# Mutating a minibinder against a RelE/ParE family toxin

The target is a type II toxin-antitoxin system RelE/ParE family toxin from Micrococcales.

Target sequence: MTSEHAEHPEAGAELFAAAERLEEAQPGLGHALFAAVREAISAIERYPDAWPPLTGWEREPVVRAKGTTRFPFRVIYVVNEGVPVILAYAHERQRPGYWRRRYDGILGR

Starting binder: MSDEEIIKLLEKNPFVRRYPKAILFLAKILYKESLEKGKSPEEVLELIESFLREVQSVPEDVVEAIIERLKE

In silico complex, binder last:
């Protein structure tokens, strides 16, 4: 029980699909997205409470977001029992809170 | 290497232990779906390798085992 973070399975699948679309646009961009996400995840793991809470989300535990460099994606996560749990890799144009069921599912709600 | 052996290696990894079957299963689905779209197997495997290493925090030796299993 020593994971530094956990991830909702739907988040991983959507990120991979985004990377594939970027590779279609320009070879190497999907790999670069993964590297940018790695940086954001590392920052979250190192300082899980440092990143801004999502505006308008009033529930506990607080949902936070860490932006990626270069790409219009944010890592949406919640700290549950001391462990950051990634709910989404949300593109800026996605509807706010589309990941709500993932939040409820992790919390047993 | 068999699915069960890969799952045991993932179970021993402190960063992926909670969901070992989900990681292997996801890799298989991603590969299959990308090939169904007509993507190059080698390019897809490189992208899956990067995903496993960078996003899923899978150790390099386990990544290699998964990639070899997908090629089967």
């Amino acid at each position: 029980m020593t994971s530094e973070h956990a991830e909702h399975p739907e988040a991983g699948a959507e990120l991979f699909a985004a990377a594939e679309r970027l590779e279609e646009a320009q070879p190497g961009l999907g790999h670069a997205l993964f590297a940018a996400v790695r940086e954001a995840i590392s920052a979250i793991e190192r300082y899980p409470d440092a990143w801004p809470p999502l505006t308008g989300w009033e529930r506990e535990p607080v949902v936070r977001a860490k932006g990626t460099t270069r790409f219009p994606f944010r890592v949406i996560y919640v700290v549950n029992e001391g462990v950051p749990v990634i709910l989404a890799y949300a593109h800026e144009r996605q509807r706010p809170g589309y990941w709500r069921r993932r939040y409820d599912g992790i919390l047993g709600r | 290497m068999s699915d069960e052996e890969i799952i045991k290696l993932l179970e021993k990894n402190p960063f992926v232990r909670r969901y070992p079957k989900a990681i292997l299963f996801l890799a298989k689905i991603l590969y299959k779906e990308s090939l169904e779209k007509g993507k190059s197997p080698e390019e897809v495997l490189e992208l899956i390798e990067s995903f496993l290493r960078e996003v899923q925090s899978v150790p390099e030796d386990v990544v290699e085992a998964i990639i070899e299993r997908l090629k089967e």

All structures and binding outcomes here are computed predictions, not measurements.

## Variant 1

Q: In the starting binder, our first parent, loop residue R17 makes no steady contact, while L47 on helix 3 nestles among target F16, A19, E20, E23, G30, H31 and F34. Does R17N+L47V improve complementarity?

A: No, predicted binding worsens sharply, and no reliable complex emerges. Valine may be too short to fill leucine's place, though R17N could contribute.

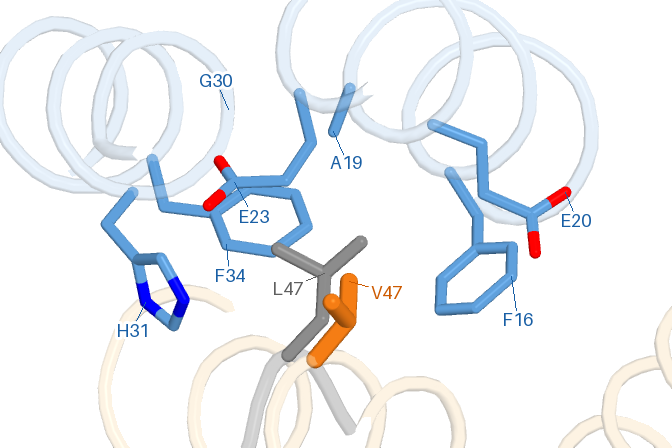
L47V, with the old side chain gray, the new one orange and target residues, including F16, A19 and F34, blue. These views use one predicted model apiece and draw its polar contacts as dashes; some don't hold up in repeat predictions, and the text doesn't count them.

## Variant 2

Q: Binder L30, on helix 2, joins L47 against target F16. True or false: L30N+L47I strengthens binding.

A: False; modelled binding gets much weaker, leaving the binder's placement uncertain. Polar asparagine and isoleucine's different branching may both disturb hydrophobic packing.

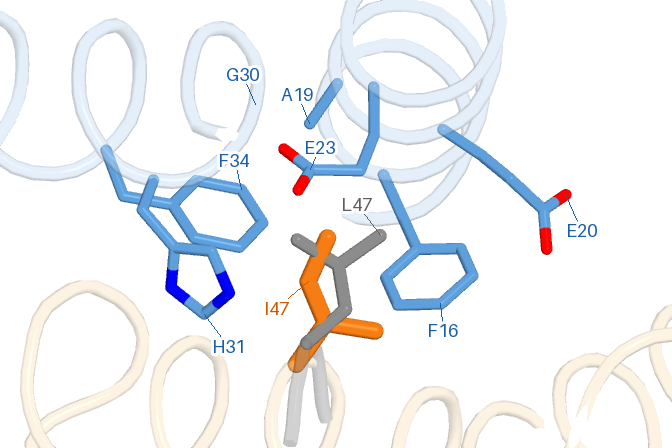
L47I among target residues including F16, E20 and F34.

## Variant 3

Q: Binder loop residue Y19 grazes target A6, and binder E43 on helix 3 has no steady partner. How would binding shift with Y19Q+E43S?

A: It is predicted to strengthen greatly, and this variant becomes the parent. Q19 rests against target A6 and E7 and hydrogen-bonds to the latter's backbone, while binder R18 gains a salt bridge to target E4. S43 makes no lasting contact, so the slimmer, polar glutamine is the likelier cause.

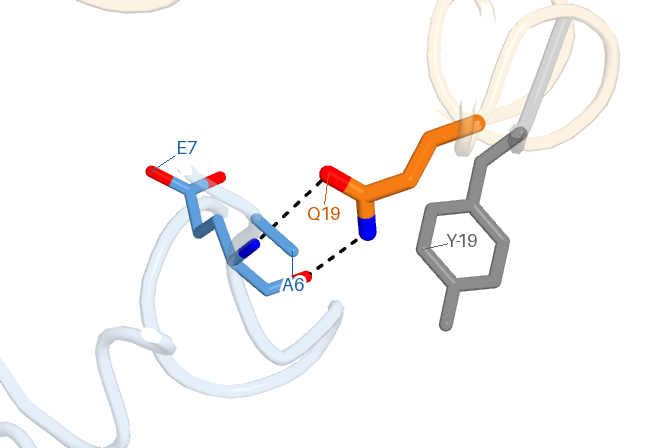
Y19Q beside target A6 and E7.

## Variant 4

Q: On binder helix 3, F51 touches target G12, F16 and F34; E54 meets target F34 and makes a backbone hydrogen bond to target R38; Q56 hydrogen-bonds to target E7. What is the impact of F51Y+E54L+Q56R?

A: Computed binding strength increases, giving a new parent. Y51 hydrogen-bonds to target E7 and trades target F16 for L15. L54 adds contact with target A35, while R56 forms a salt bridge with target E7 and a hydrogen bond with target H5. Better polar pairing and extra nonpolar packing may share the credit.

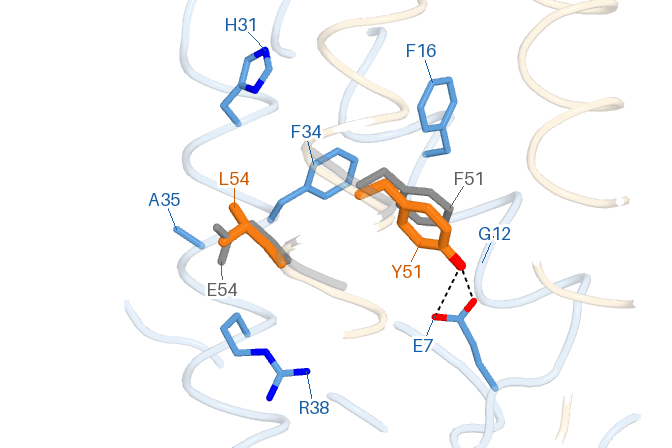
F51Y+E54L with target residues including E7, F34, A35 and R38.

## Variant 5

Q: Binder Q19 holds the backbone of target E7, and binder R56 engages target H5 and E7. Is binding impaired by Q19R+R56N?

A: Yes, predicted binding is impaired. R19 hydrogen-bonds to target H5, but the short N56 only skims target H5 and E7. Losing the backbone bond and salt bridge probably outweighs the gain.

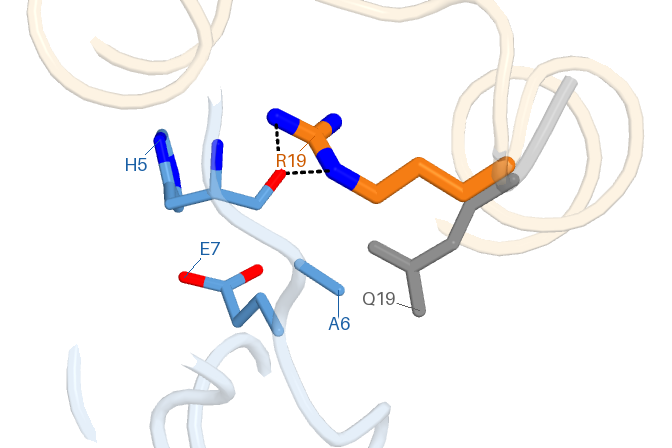
Q19R near target H5, A6 and E7.

## Variant 6

Q: Binder loop residue R18 touches target V83 and pairs with target E4, while binder L47 and I48 lie against target F16. Does R18L+L47F+I48V enhance binding?

A: No, it greatly reduces modelled binding. The replacements retain their packing partners, but L18 cannot form the salt bridge, and helix 3 loses contacts with target L15, H31 and A35. The missing charge, crowding by phenylalanine, or both may be responsible.

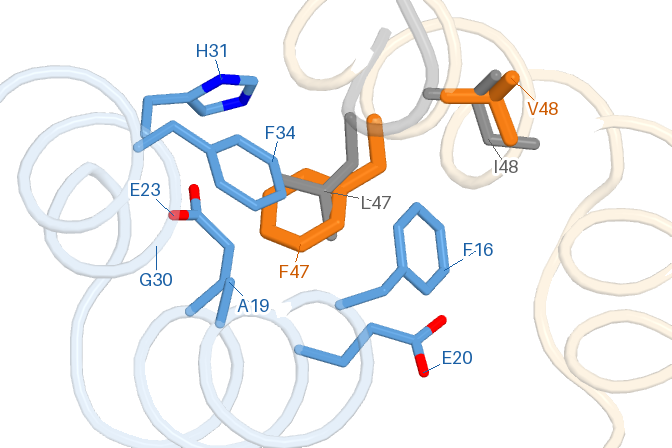
L47F+I48V with target residues including F16, H31 and F34.

## Variant 7

Q: Binder L30 and L47 both cover target F16. Does L30M+L47E improve complementarity?

A: No, predicted binding is far worse, with no dependable docking arrangement. Burying glutamate's charge near target E20 and E23 is the likeliest problem, although L30M is not tested alone.

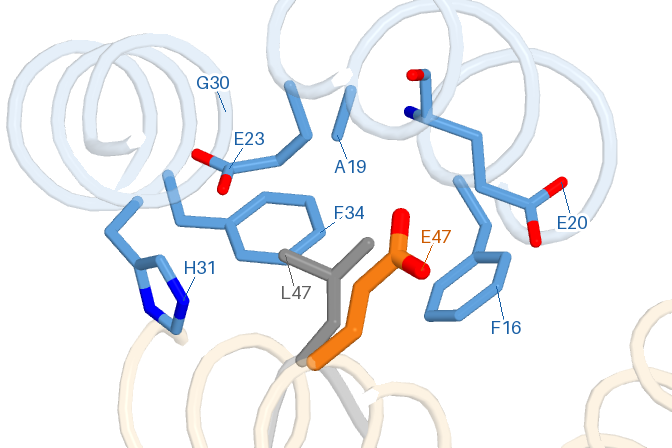
L47E overlaid on the parent's pose, near target F16, E20 and E23.

## Variant 8

Q: On binder helix 3, I48 touches target F16, and S50 hydrogen-bonds to target H31. True or false: I48W+S50I strengthens binding.

A: False; computed binding gets much weaker. W48 still meets target F16, and I50 touches target H31 and F34 without the hydrogen bond. Binder L30 loses target F16, and binder K37 loses its salt bridge to target E20, suggesting that bulky tryptophan displaces helix 2.

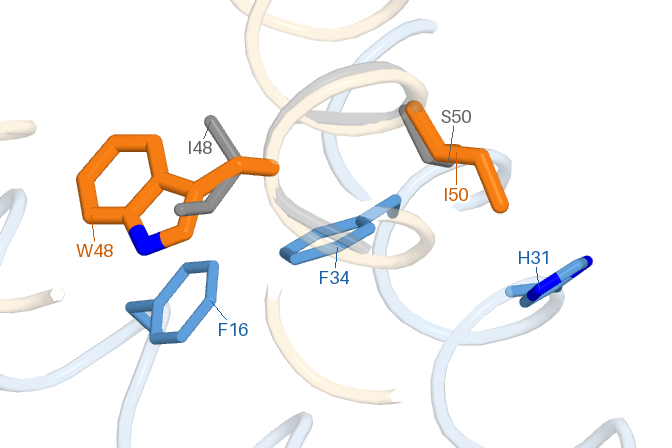
I48W+S50I against target F16, H31 and F34.

## Variant 9

Q: Binder loop residue P14 brushes target E4, while binder R56 bonds with target H5 and E7. How would binding shift with P14V+R56M?

A: It is expected to weaken. V14 has no steady contact, and M56 merely leans on target E7. Methionine offers length without charge, so the lost polar bonds probably explain the decline.

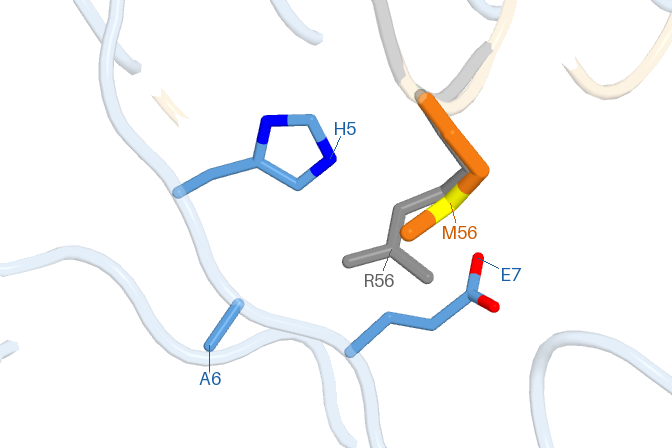
R56M beside target H5, A6 and E7.

## Variant 10

Q: Binder Q19 bonds to target E7, K37 on binder helix 2 pairs with target E20, and binder L47 contacts target F16 and F34. What is the impact of Q19R+K37W+L47H?

A: Predicted binding strength decreases steeply, and the binder cannot be placed reliably. Polar histidine may suit the leucine site poorly, but the other mutations also replace bonding residues.

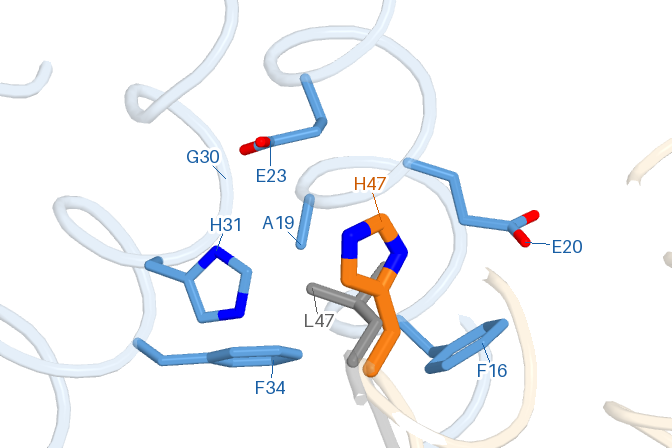
L47H amid target residues including F16, E23 and F34.

## Variant 11

Q: Binder R17 lightly touches target E4, and E46 on binder helix 3 just reaches target H31. Is binding impaired by R17E+E46I?

A: Yes, modelled binding suffers. E17 has no lasting contact, and I46 remains marginal. These contacts do not explain the result, though added negative charge near an acidic target segment might.

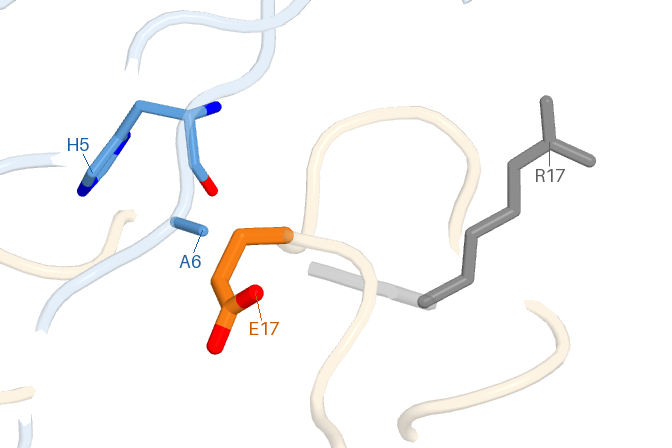
R17E near target H5 and A6, with the parent overlaid on the variant's pose.

## Variant 12

Q: Binder L54 touches target F34 and A35, binder R56 pairs with target E7, and binder loop residue S57 hydrogen-bonds to target R38. Does L54E+R56Q+S57G enhance binding?

A: No, it strongly reduces predicted binding. E54 loses target A35, Q56 keeps only a hydrogen bond to target E7, and binder G57 and V55 both lack the earlier bonds to target R38. Together these losses probably loosen this end of helix 3.

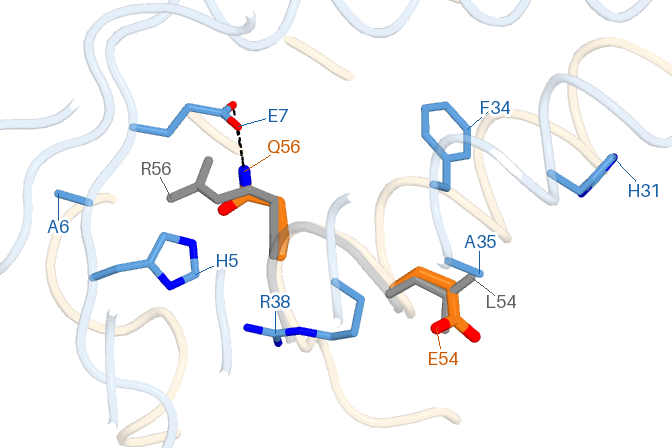
L54E+R56Q with target residues including E7, F34 and R38.

## Variant 13

Q: Binder loop residue F15 rests on target S3, while I29 on binder helix 2 has no steady partner. Does F15A+I29R improve complementarity?

A: Yes, computed binding improves, and this becomes the parent. A15 only skims target S3, E4 and H5, while R29 forms a salt bridge with target E10. The charge pair, reduced loop bulk, or both may help.

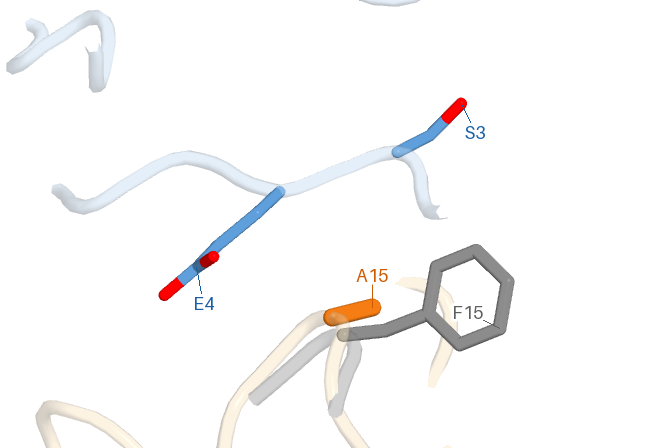
F15A beside target S3 and E4.

## Variant 14

Q: Binder R29 pairs with target E10, binder Y51 hydrogen-bonds to target E7, and binder L54 covers target F34 and A35. True or false: R29K+Y51K+L54I strengthens binding.

A: False; predicted binding is essentially unchanged, so the parent stays. K29 loses target E10, but K51 forms a salt bridge with target E7 and lies along target G12, F16 and F34. I54 touches target F34 and R38. Gains may offset losses, or the R29 bridge may matter little.

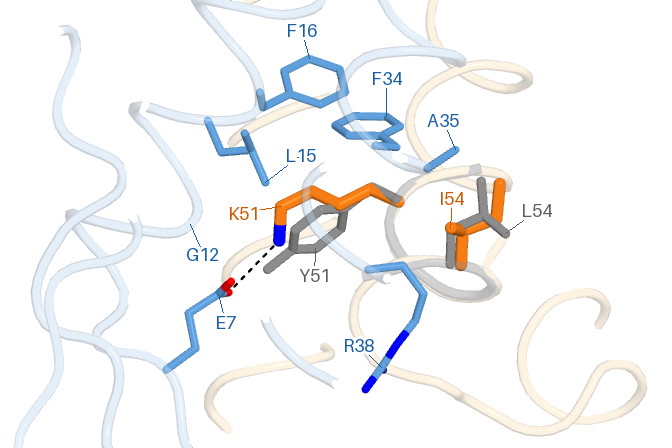
Y51K+L54I with target residues including E7, F16, F34 and R38.

## Variant 15

Q: Binder K37 and loop residue K39 pair with target E20 and E24, while binder Y51 contacts target E7, G12, L15 and F34. How would binding shift with K37N+K39H+Y51N?

A: It is predicted to weaken drastically, with no trustworthy bound structure. Removing the lysine charges while shrinking a well-packed side chain probably costs too much at once.

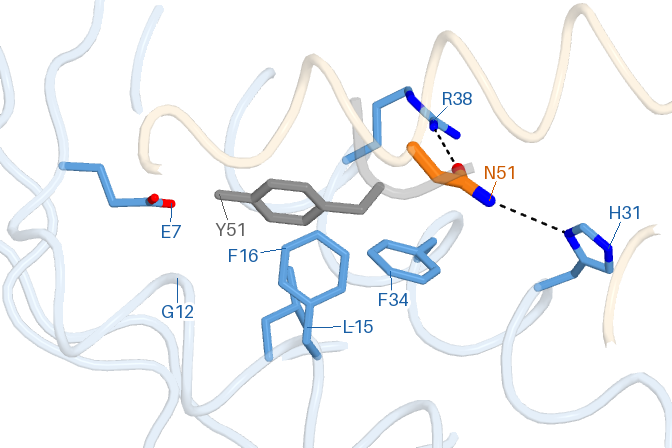
Y51N among target residues including E7, G12, L15 and F34.

## Variant 16

Q: Binder K39 forms a salt bridge with target E24, and binder I48 touches target F16. What is the impact of K39E+I48T?

A: Modelled binding strength decreases. E39 sits near the like charges of target E20 and E24, and T48 scarcely reaches target F16. Repulsion and poorer packing plausibly both contribute.

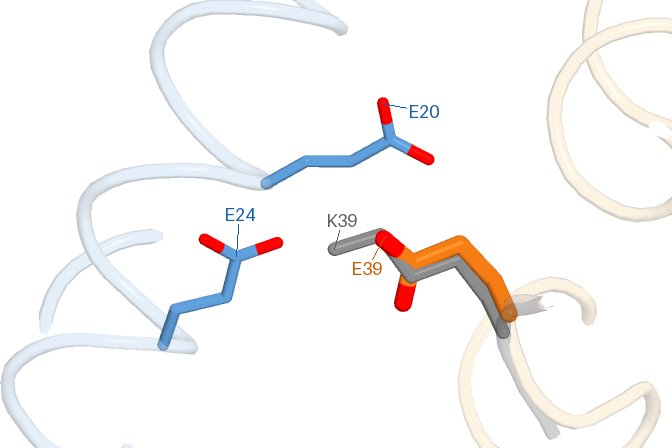
K39E near target E20 and E24.

## What this target wants

The best design is variant 13, which carries F15A+Y19Q+I29R+E43S+F51Y+E54L+Q56R. Its interface is confidently modelled, and its predicted binding is far better than the starting binder's.

Final binder: MSDEEIIKLLEKNPAVRRQPKAILFLAKRLYKESLEKGKSPESVLELIESYLRLVRSVPEDVVEAIIERLKE

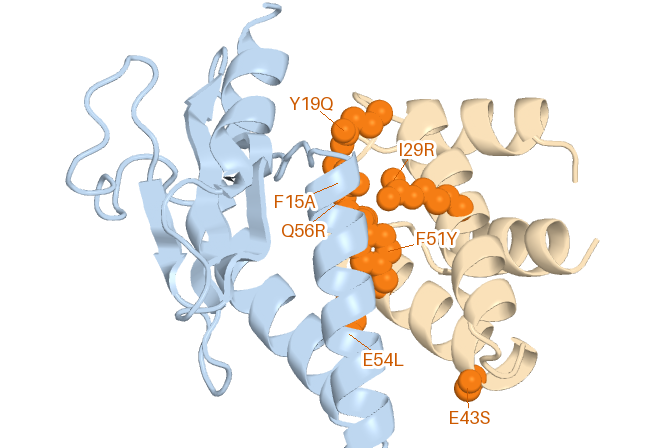
The final complex, with the target pale blue, the binder pale orange and mutated side chains as orange spheres.

The predictions favor a hydrophobic core over target F16 and F34, built from binder L30, L47, I48, Y51, L54 and V55. Every variant replacing L47 fares far worse, though always alongside other mutations, so leucine is the safest choice. Position 51 appears to suit a side chain that both packs and bonds to target E7, such as tyrosine or lysine.

Around this core, they favor positive charges facing target glutamates: binder R18, R56, K37, K39 and, less certainly, R29 meet target E4, E7, E20, E24 and E10, respectively. Polar binder residues Q19, S50 and S57 add hydrogen bonds to target E7, H31 and R38.

The predictions argue against enlarging or shrinking binder residues 47 and 48, placing short polar side chains in the core, removing the charge at 56, or putting acidic residues beside the target's glutamates.